Substitutions in a minibinder against RimM

The target is ribosome maturation factor RimM from Pseudomonadota: MAEDLITVGKITGHYGVKGWLKVFSYTQPMENIANYAHWYVGGELIKGIKAKKHGKTMVAYFKGMDNRECSQKYIGLEVEISAKELGQLPENEYYWMQLIGLEVSDLDGRVLGVLDSMFETGANDVIVLKDAEGTEHLIPYILGGTVIQVDLVNNTMTVDWQIEGD

The starting minibinder, our first reference: RYHYENHSLKAIERALEKFAEKLERMLKSKDFNEKNYEFLLEVYKIFQIMYELKKKDDEAKKNQ

All structures and binding outcomes here are computed predictions, not laboratory measurements.

1. Problem: Would you keep the H7Y mutant or drop it? Solution: Drop it; predicted binding suffers. The binder's loop residue His7 rests against target Phe119, Val128 and Leu138 and hydrogen-bonds to Glu136. With tyrosine, the binder cannot be placed reliably, perhaps because the larger ring fits this spot poorly.

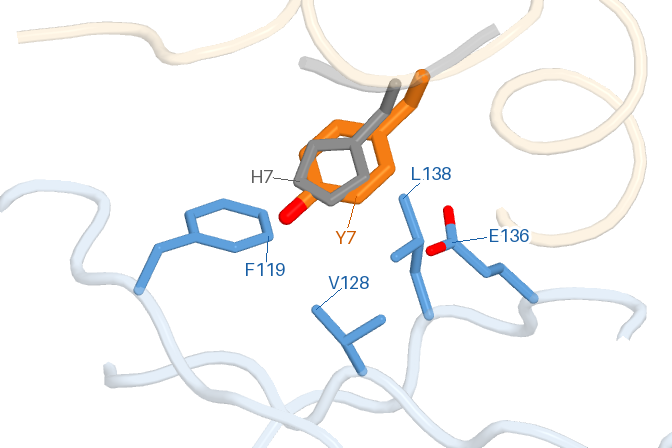
H7Y, with the old side chain gray, the new one orange, and target Phe119, Val128, Glu136 and Leu138 blue. These views use one predicted model apiece and draw its polar contacts as dashes; only those that persist from model to model count as bonds in the text.

2. Problem: Should we expect E21Q to leave binding intact or change it? Solution: Leave it intact, the prediction says. Glu21, on the binder's first helix, only grazes target Gln162, so there is probably little to lose. Glutamine makes no lasting contact, although binder Lys18 gains a hydrogen bond to the target's Glu164 backbone. The reference stays.

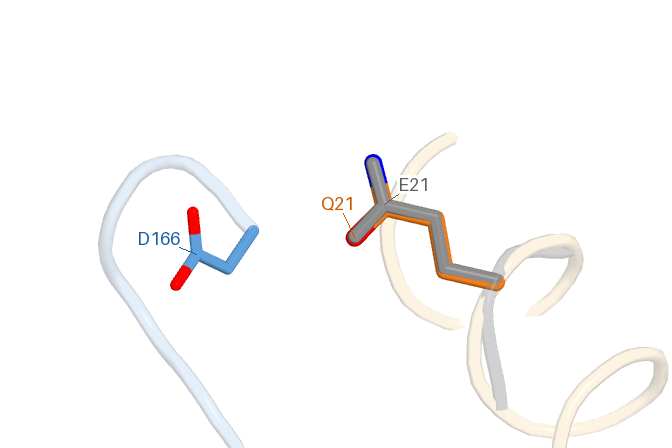
E21Q near target Asp166, with the old binder overlaid on the new pose.

3. Problem: Does A15G weaken or strengthen the binder's modelled grip? Solution: Neither, so the reference stands. Ala15 in helix 1 brushes target Leu138 and Trp161, while glycine brushes only Leu138. Binder Lys22 also loses its hydrogen bond to the target's Gly145 backbone, at no evident cost.

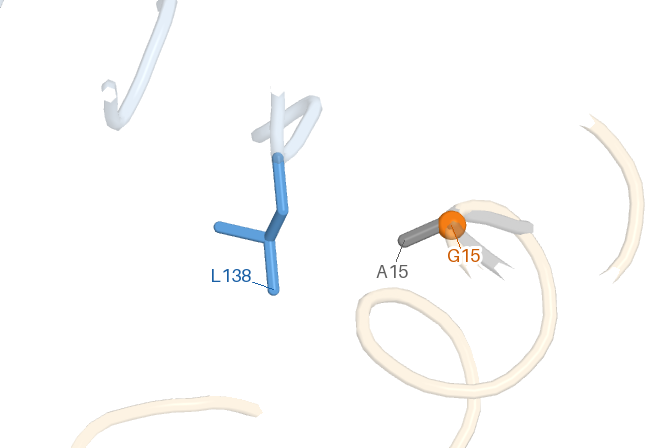
A15G beside target Leu138.

4. Problem: Is E21R expected to enhance affinity, reduce it or be neutral? Solution: It reduces predicted affinity, so Glu21 stays. The reference has a glancing contact with target Gln162 here, whereas the mutant finds no dependable binding position. So light a contact does not explain the loss.

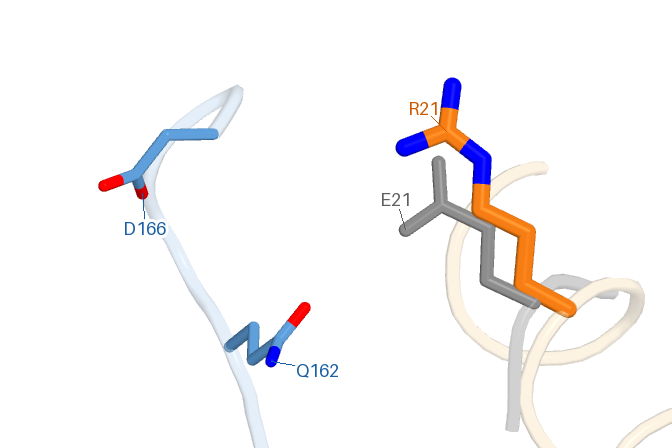
E21R with target Gln162 and Asp166.

5. Problem: Is K18F one to keep or to drop? Solution: Drop it; computed binding weakens. Lys18 in helix 1 lies against target Trp161, Gln162 and Ile163. With phenylalanine, no convincing complex emerges, possibly because a rigid ring cannot settle where the flexible lysine does.

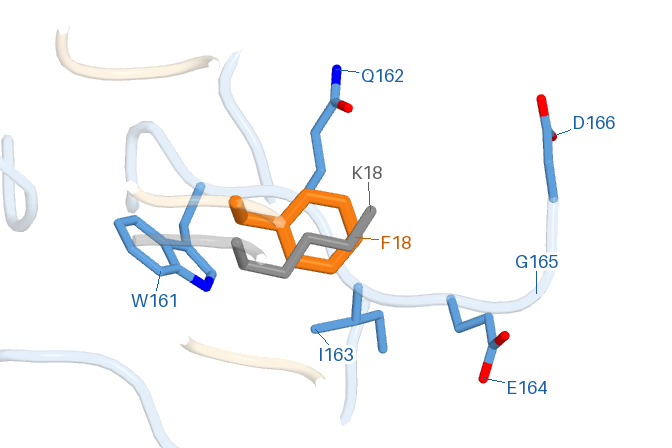
K18F beside the target stretch from Trp161 to Asp166.

6. Problem: Does F39Q change predicted binding or leave it alone? Solution: It changes it for the better, and this mutant becomes the reference. At this helix 2 position, both side chains contact target Asn124 and Ile142. A polar side chain may suit the neighborhood of Asn124 better than an aromatic ring, though no new hydrogen bond appears.

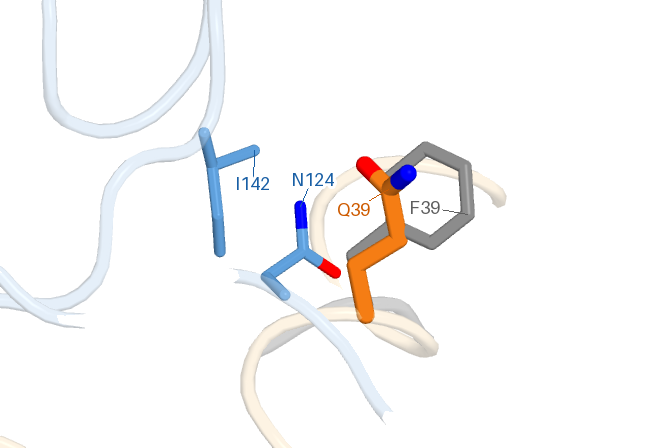
F39Q with target Asn124 and Ile142.

7. Problem: Does H3S+I46V loosen or tighten the binder's hold? Solution: It greatly loosens the predicted hold and is set aside. The binder's loop residue His3 leans on target Phe119, while serine only skims Trp96, Ser117 and Met118. In helix 2, Ile46 meets target Thr121, while valine meets Gly122 and Ala123. The whole binder sits differently, and neither substitution can be blamed alone.

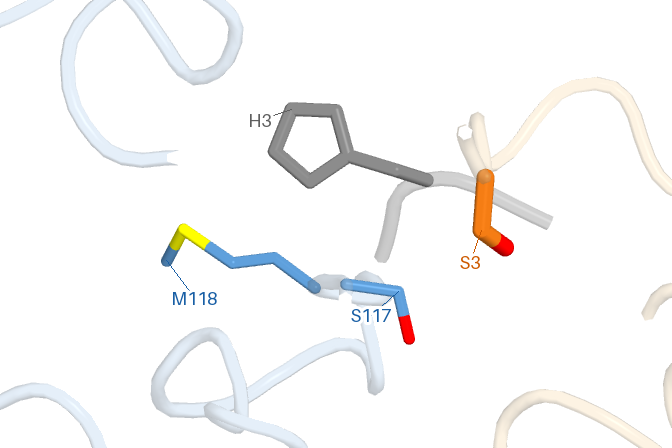
H3S near target Ser117 and Met118, with the old binder overlaid on the new pose.

8. Problem: How would you classify K18R: affinity-enhancing, affinity-reducing or neutral? Solution: Strongly affinity-reducing in the prediction, so the reference holds. Binder Lys18 contacts target Trp161, Gln162 and Ile163 and hydrogen-bonds to the Glu164 backbone. Arginine instead forms a salt bridge with target Glu136 in a different binding arrangement. Together with K18F, this suggests that extra bulk is unwelcome here, even with the charge preserved.

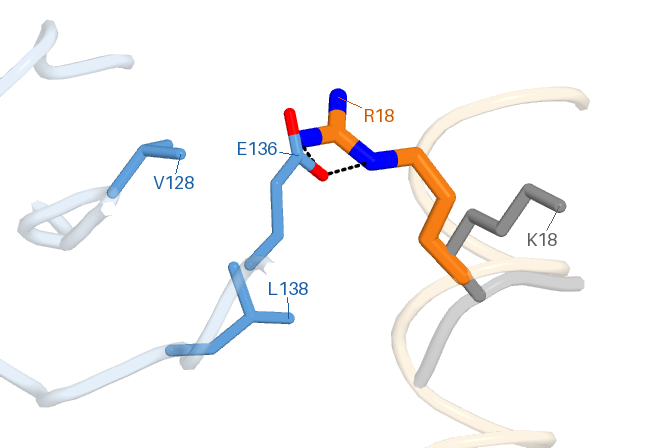
K18R with target Val128, Glu136 and Leu138, the old binder overlaid on the new pose.

9. Problem: Would you keep N36P or drop it? Solution: Keep it as the new reference; predicted binding improves. Asn36 in helix 2 touches target Ile142 and Gly145 and hydrogen-bonds to the Gly144 backbone. Proline simply nestles against Gly144. Its rigid ring may steady this end of the helix or fit the target loop well enough to outweigh the lost bond.

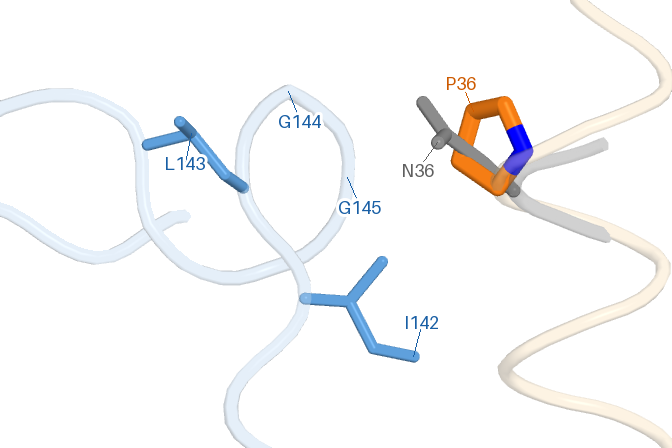
N36P with target Ile142, Leu143, Gly144 and Gly145.

10. Problem: Should we expect K22R to preserve binding or alter it? Solution: Predicted binding becomes far worse, so Lys22 stays. This helix 1 lysine forms a salt bridge with target Asp160, hydrogen-bonds to the Gly145 backbone and rests on Trp161. Arginine keeps all of that and adds a bond to the Asp160 backbone. However, binder Lys18 loses target Gln162, and binder Gln39 loses target Asn124, so accommodating arginine may disturb the wider fit.

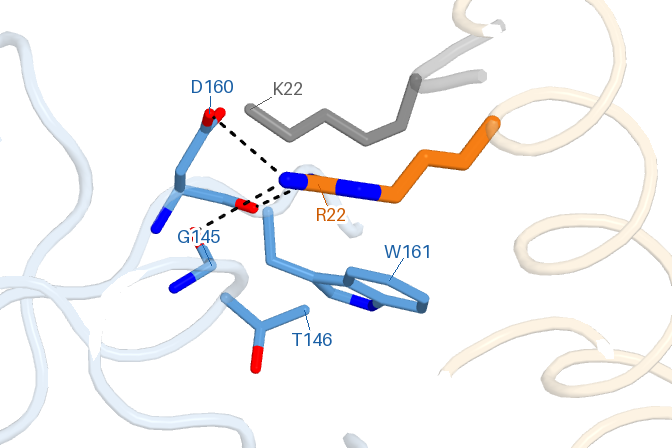
K22R with target Gly145, Thr146, Asp160 and Trp161.

11. Problem: Does K18G+F19M weaken or strengthen the modelled grip? Solution: It strengthens it, and both substitutions enter the reference. Glycine gives up lysine's contacts with target Trp161 through Glu164, apart from a graze of Trp161. Methionine keeps phenylalanine's partners, target Pro140 and Trp161. Binder Ala15 now settles onto target Leu138 and binder Leu40 onto target Thr146, while binder Lys22 leaves Trp161. Less bulk on helix 1 may let both helices seat better, but the credit belongs to the pair.

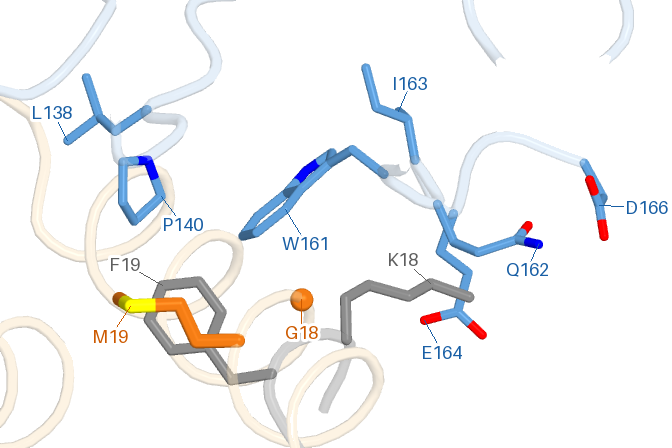
K18G+F19M with target residues including Leu138, Pro140 and Trp161 through Glu164.

12. Problem: Is E21K affinity-enhancing, affinity-reducing or neutral? Solution: Neutral, as computed, and it is not carried forward. Binder Glu21 now rests against target Gln162, while lysine only skims Gln162 and Glu164. Binder Arg25 gains packing and a hydrogen bond with Gln162, which may compensate. Positive charge alone thus seems an unlikely explanation for E21R, although that mutant has a different reference.

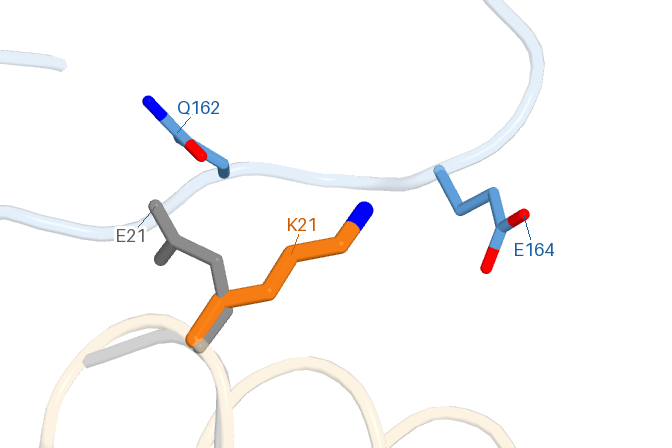
E21K with target Gln162 and Glu164.

13. Problem: Should E17K be kept or dropped? Solution: Either way; predicted binding doesn't shift, and the reference stays. Neither side chain makes lasting contact with the target from this helix 1 position, which probably explains why the charge can be reversed.

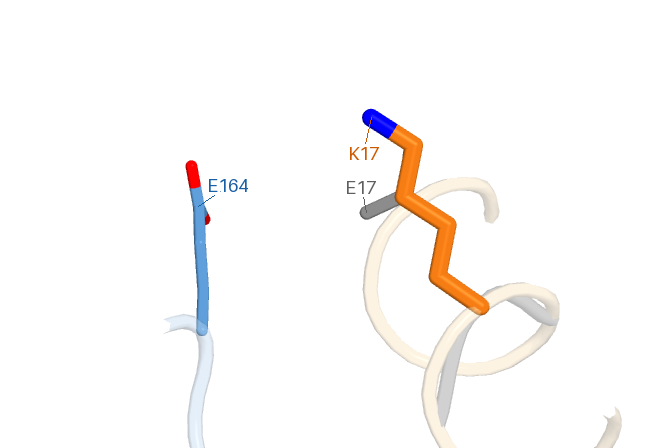
E17K with target Glu164.

14. Problem: Will Q39D leave binding intact or change it? Solution: Computed binding stays intact, and the reference retains Gln39. Aspartate meets the same target residues, Asn124 and Ile142, and binder Arg14 gains a contact with target His137. A shorter, charged side chain appears to serve equally well.

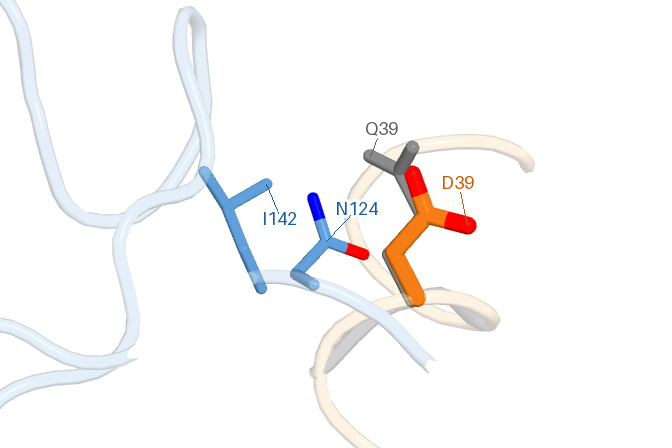
Q39D with target Asn124 and Ile142.

15. Problem: Does A11W+M19F tighten or loosen the predicted grip? Solution: It loosens it, so neither substitution is kept. Binder Ala11 scarcely reaches target Glu136 and Leu138, whereas tryptophan presses on Phe119 and Leu138 and hydrogen-bonds to Glu136. Binder Phe19 adds target Leu138 to methionine's partners, and binder Lys22 gains contacts too. But binder His7 loses target Phe119, Val128 and its bond to Glu136, and binder Glu21 nears the like-charged target Glu164. Tryptophan may be displacing His7, though its effect is not isolated.

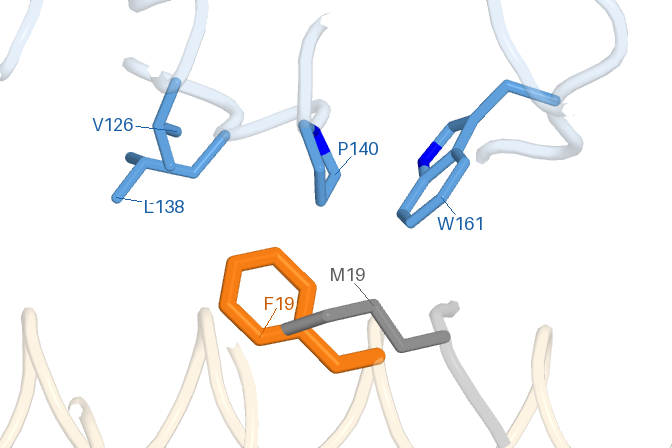
M19F with target Val126, Leu138, Pro140 and Trp161.

16. Problem: Does R25E+F47D raise affinity, lower it or make no difference? Solution: It sharply lowers predicted affinity and is discarded. Binder Arg25 forms a salt bridge with target Asp160, and binder Phe47 covers target Val126 and Leu138. The mutant has no reliable placement. Repulsion from Asp160 and a charge on a hydrophobic patch are both plausible causes that cannot be separated here.

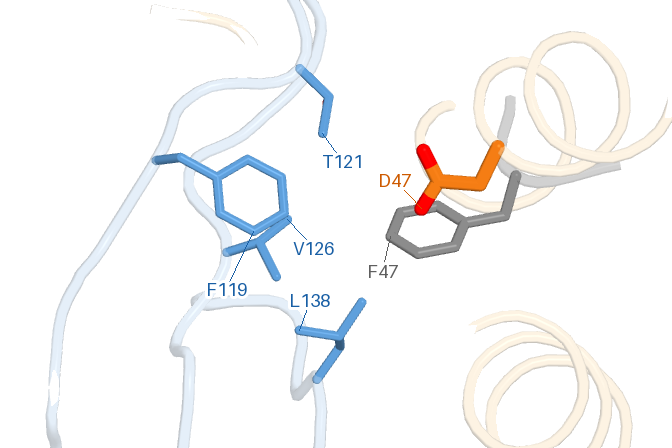
F47D with target Phe119, Thr121, Val126 and Leu138.

17. Problem: Would you keep or drop Q39E? Solution: Either would do; modelled binding holds steady, and the reference is unchanged. Glutamate lies against target Asn124 and Ile142 just as glutamine does, again suggesting that polarity matters more here than charge.

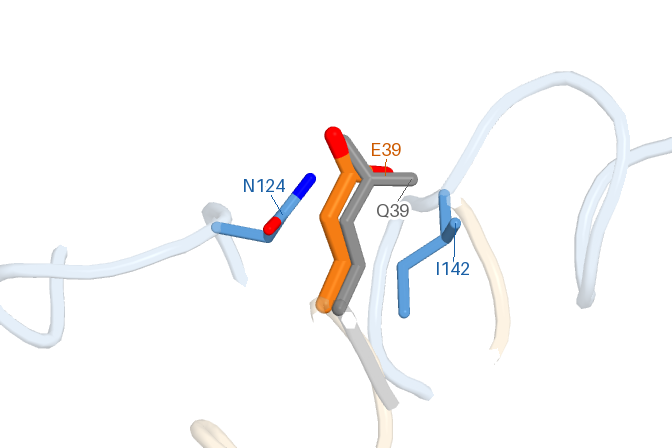
Q39E with target Asn124 and Ile142.

18. Problem: Should we expect L40F to change binding or leave it intact? Solution: Predicted binding changes, much for the worse, so Leu40 stays. Both side chains reach from helix 2 to target Pro140, Ile142 and Thr146. With phenylalanine, however, binder Lys22, Pro36 and Gln39 lose their packing against target Asp160, Gly144 and Asn124, respectively. The larger ring may prop the surfaces apart.

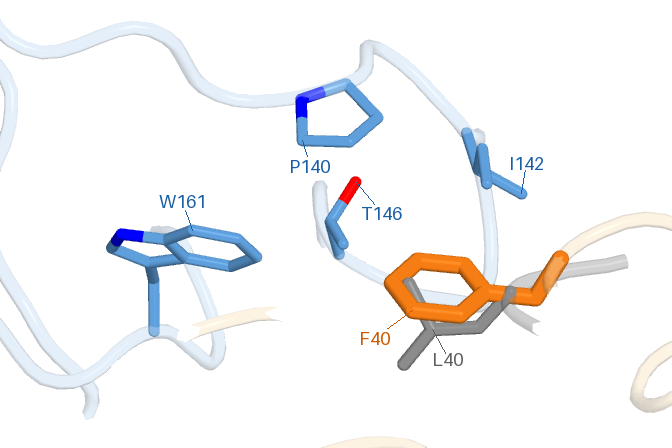
L40F with target Pro140, Ile142, Thr146 and Trp161.

The best design overall carries K18G+F19M+N36P+F39Q and is predicted to bind far better than the start, with a confidently modelled interface: RYHYENHSLKAIERALEGMAEKLERMLKSKDFNEKPYEQLLEVYKIFQIMYELKKKDDEAKKNQ

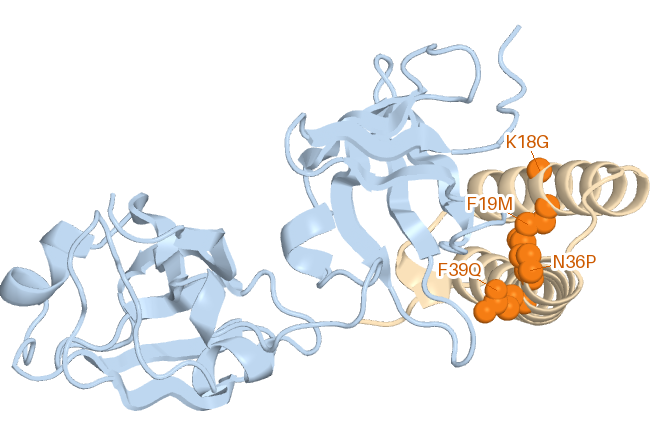
The final complex, with the target pale blue, the binder pale orange and side chains that differ from the start as orange spheres.

What does RimM want from a binder? The predictions favor hydrophobic cover for its strands: binder Ala15, Met19, Leu40, Val43, Phe47 and Met50 spread over target Phe119, Val126, Leu138, Pro140 and Trp161, while binder Ile46 meets the target loop at Thr121. Polar anchors complete the interface. Binder His7 and Arg14 hydrogen-bond to target Glu136, and the positive binder residues Lys22 and Arg25 pair with target Asp160.

On the binder, the predictions also favor proline at 36, a polar side chain at 39 (glutamine, aspartate or glutamate), and glycine at 18 together with methionine at 19. Position 17 accepts either charge, and 21 tolerates glutamine or lysine, though arginine fares worse. They disfavor the pairs H3S+I46V, A11W+M19F and R25E+F47D, and they argue against bulkier side chains at 7, 18, 22 and 40, even when the substitution looks as mild as lysine to arginine.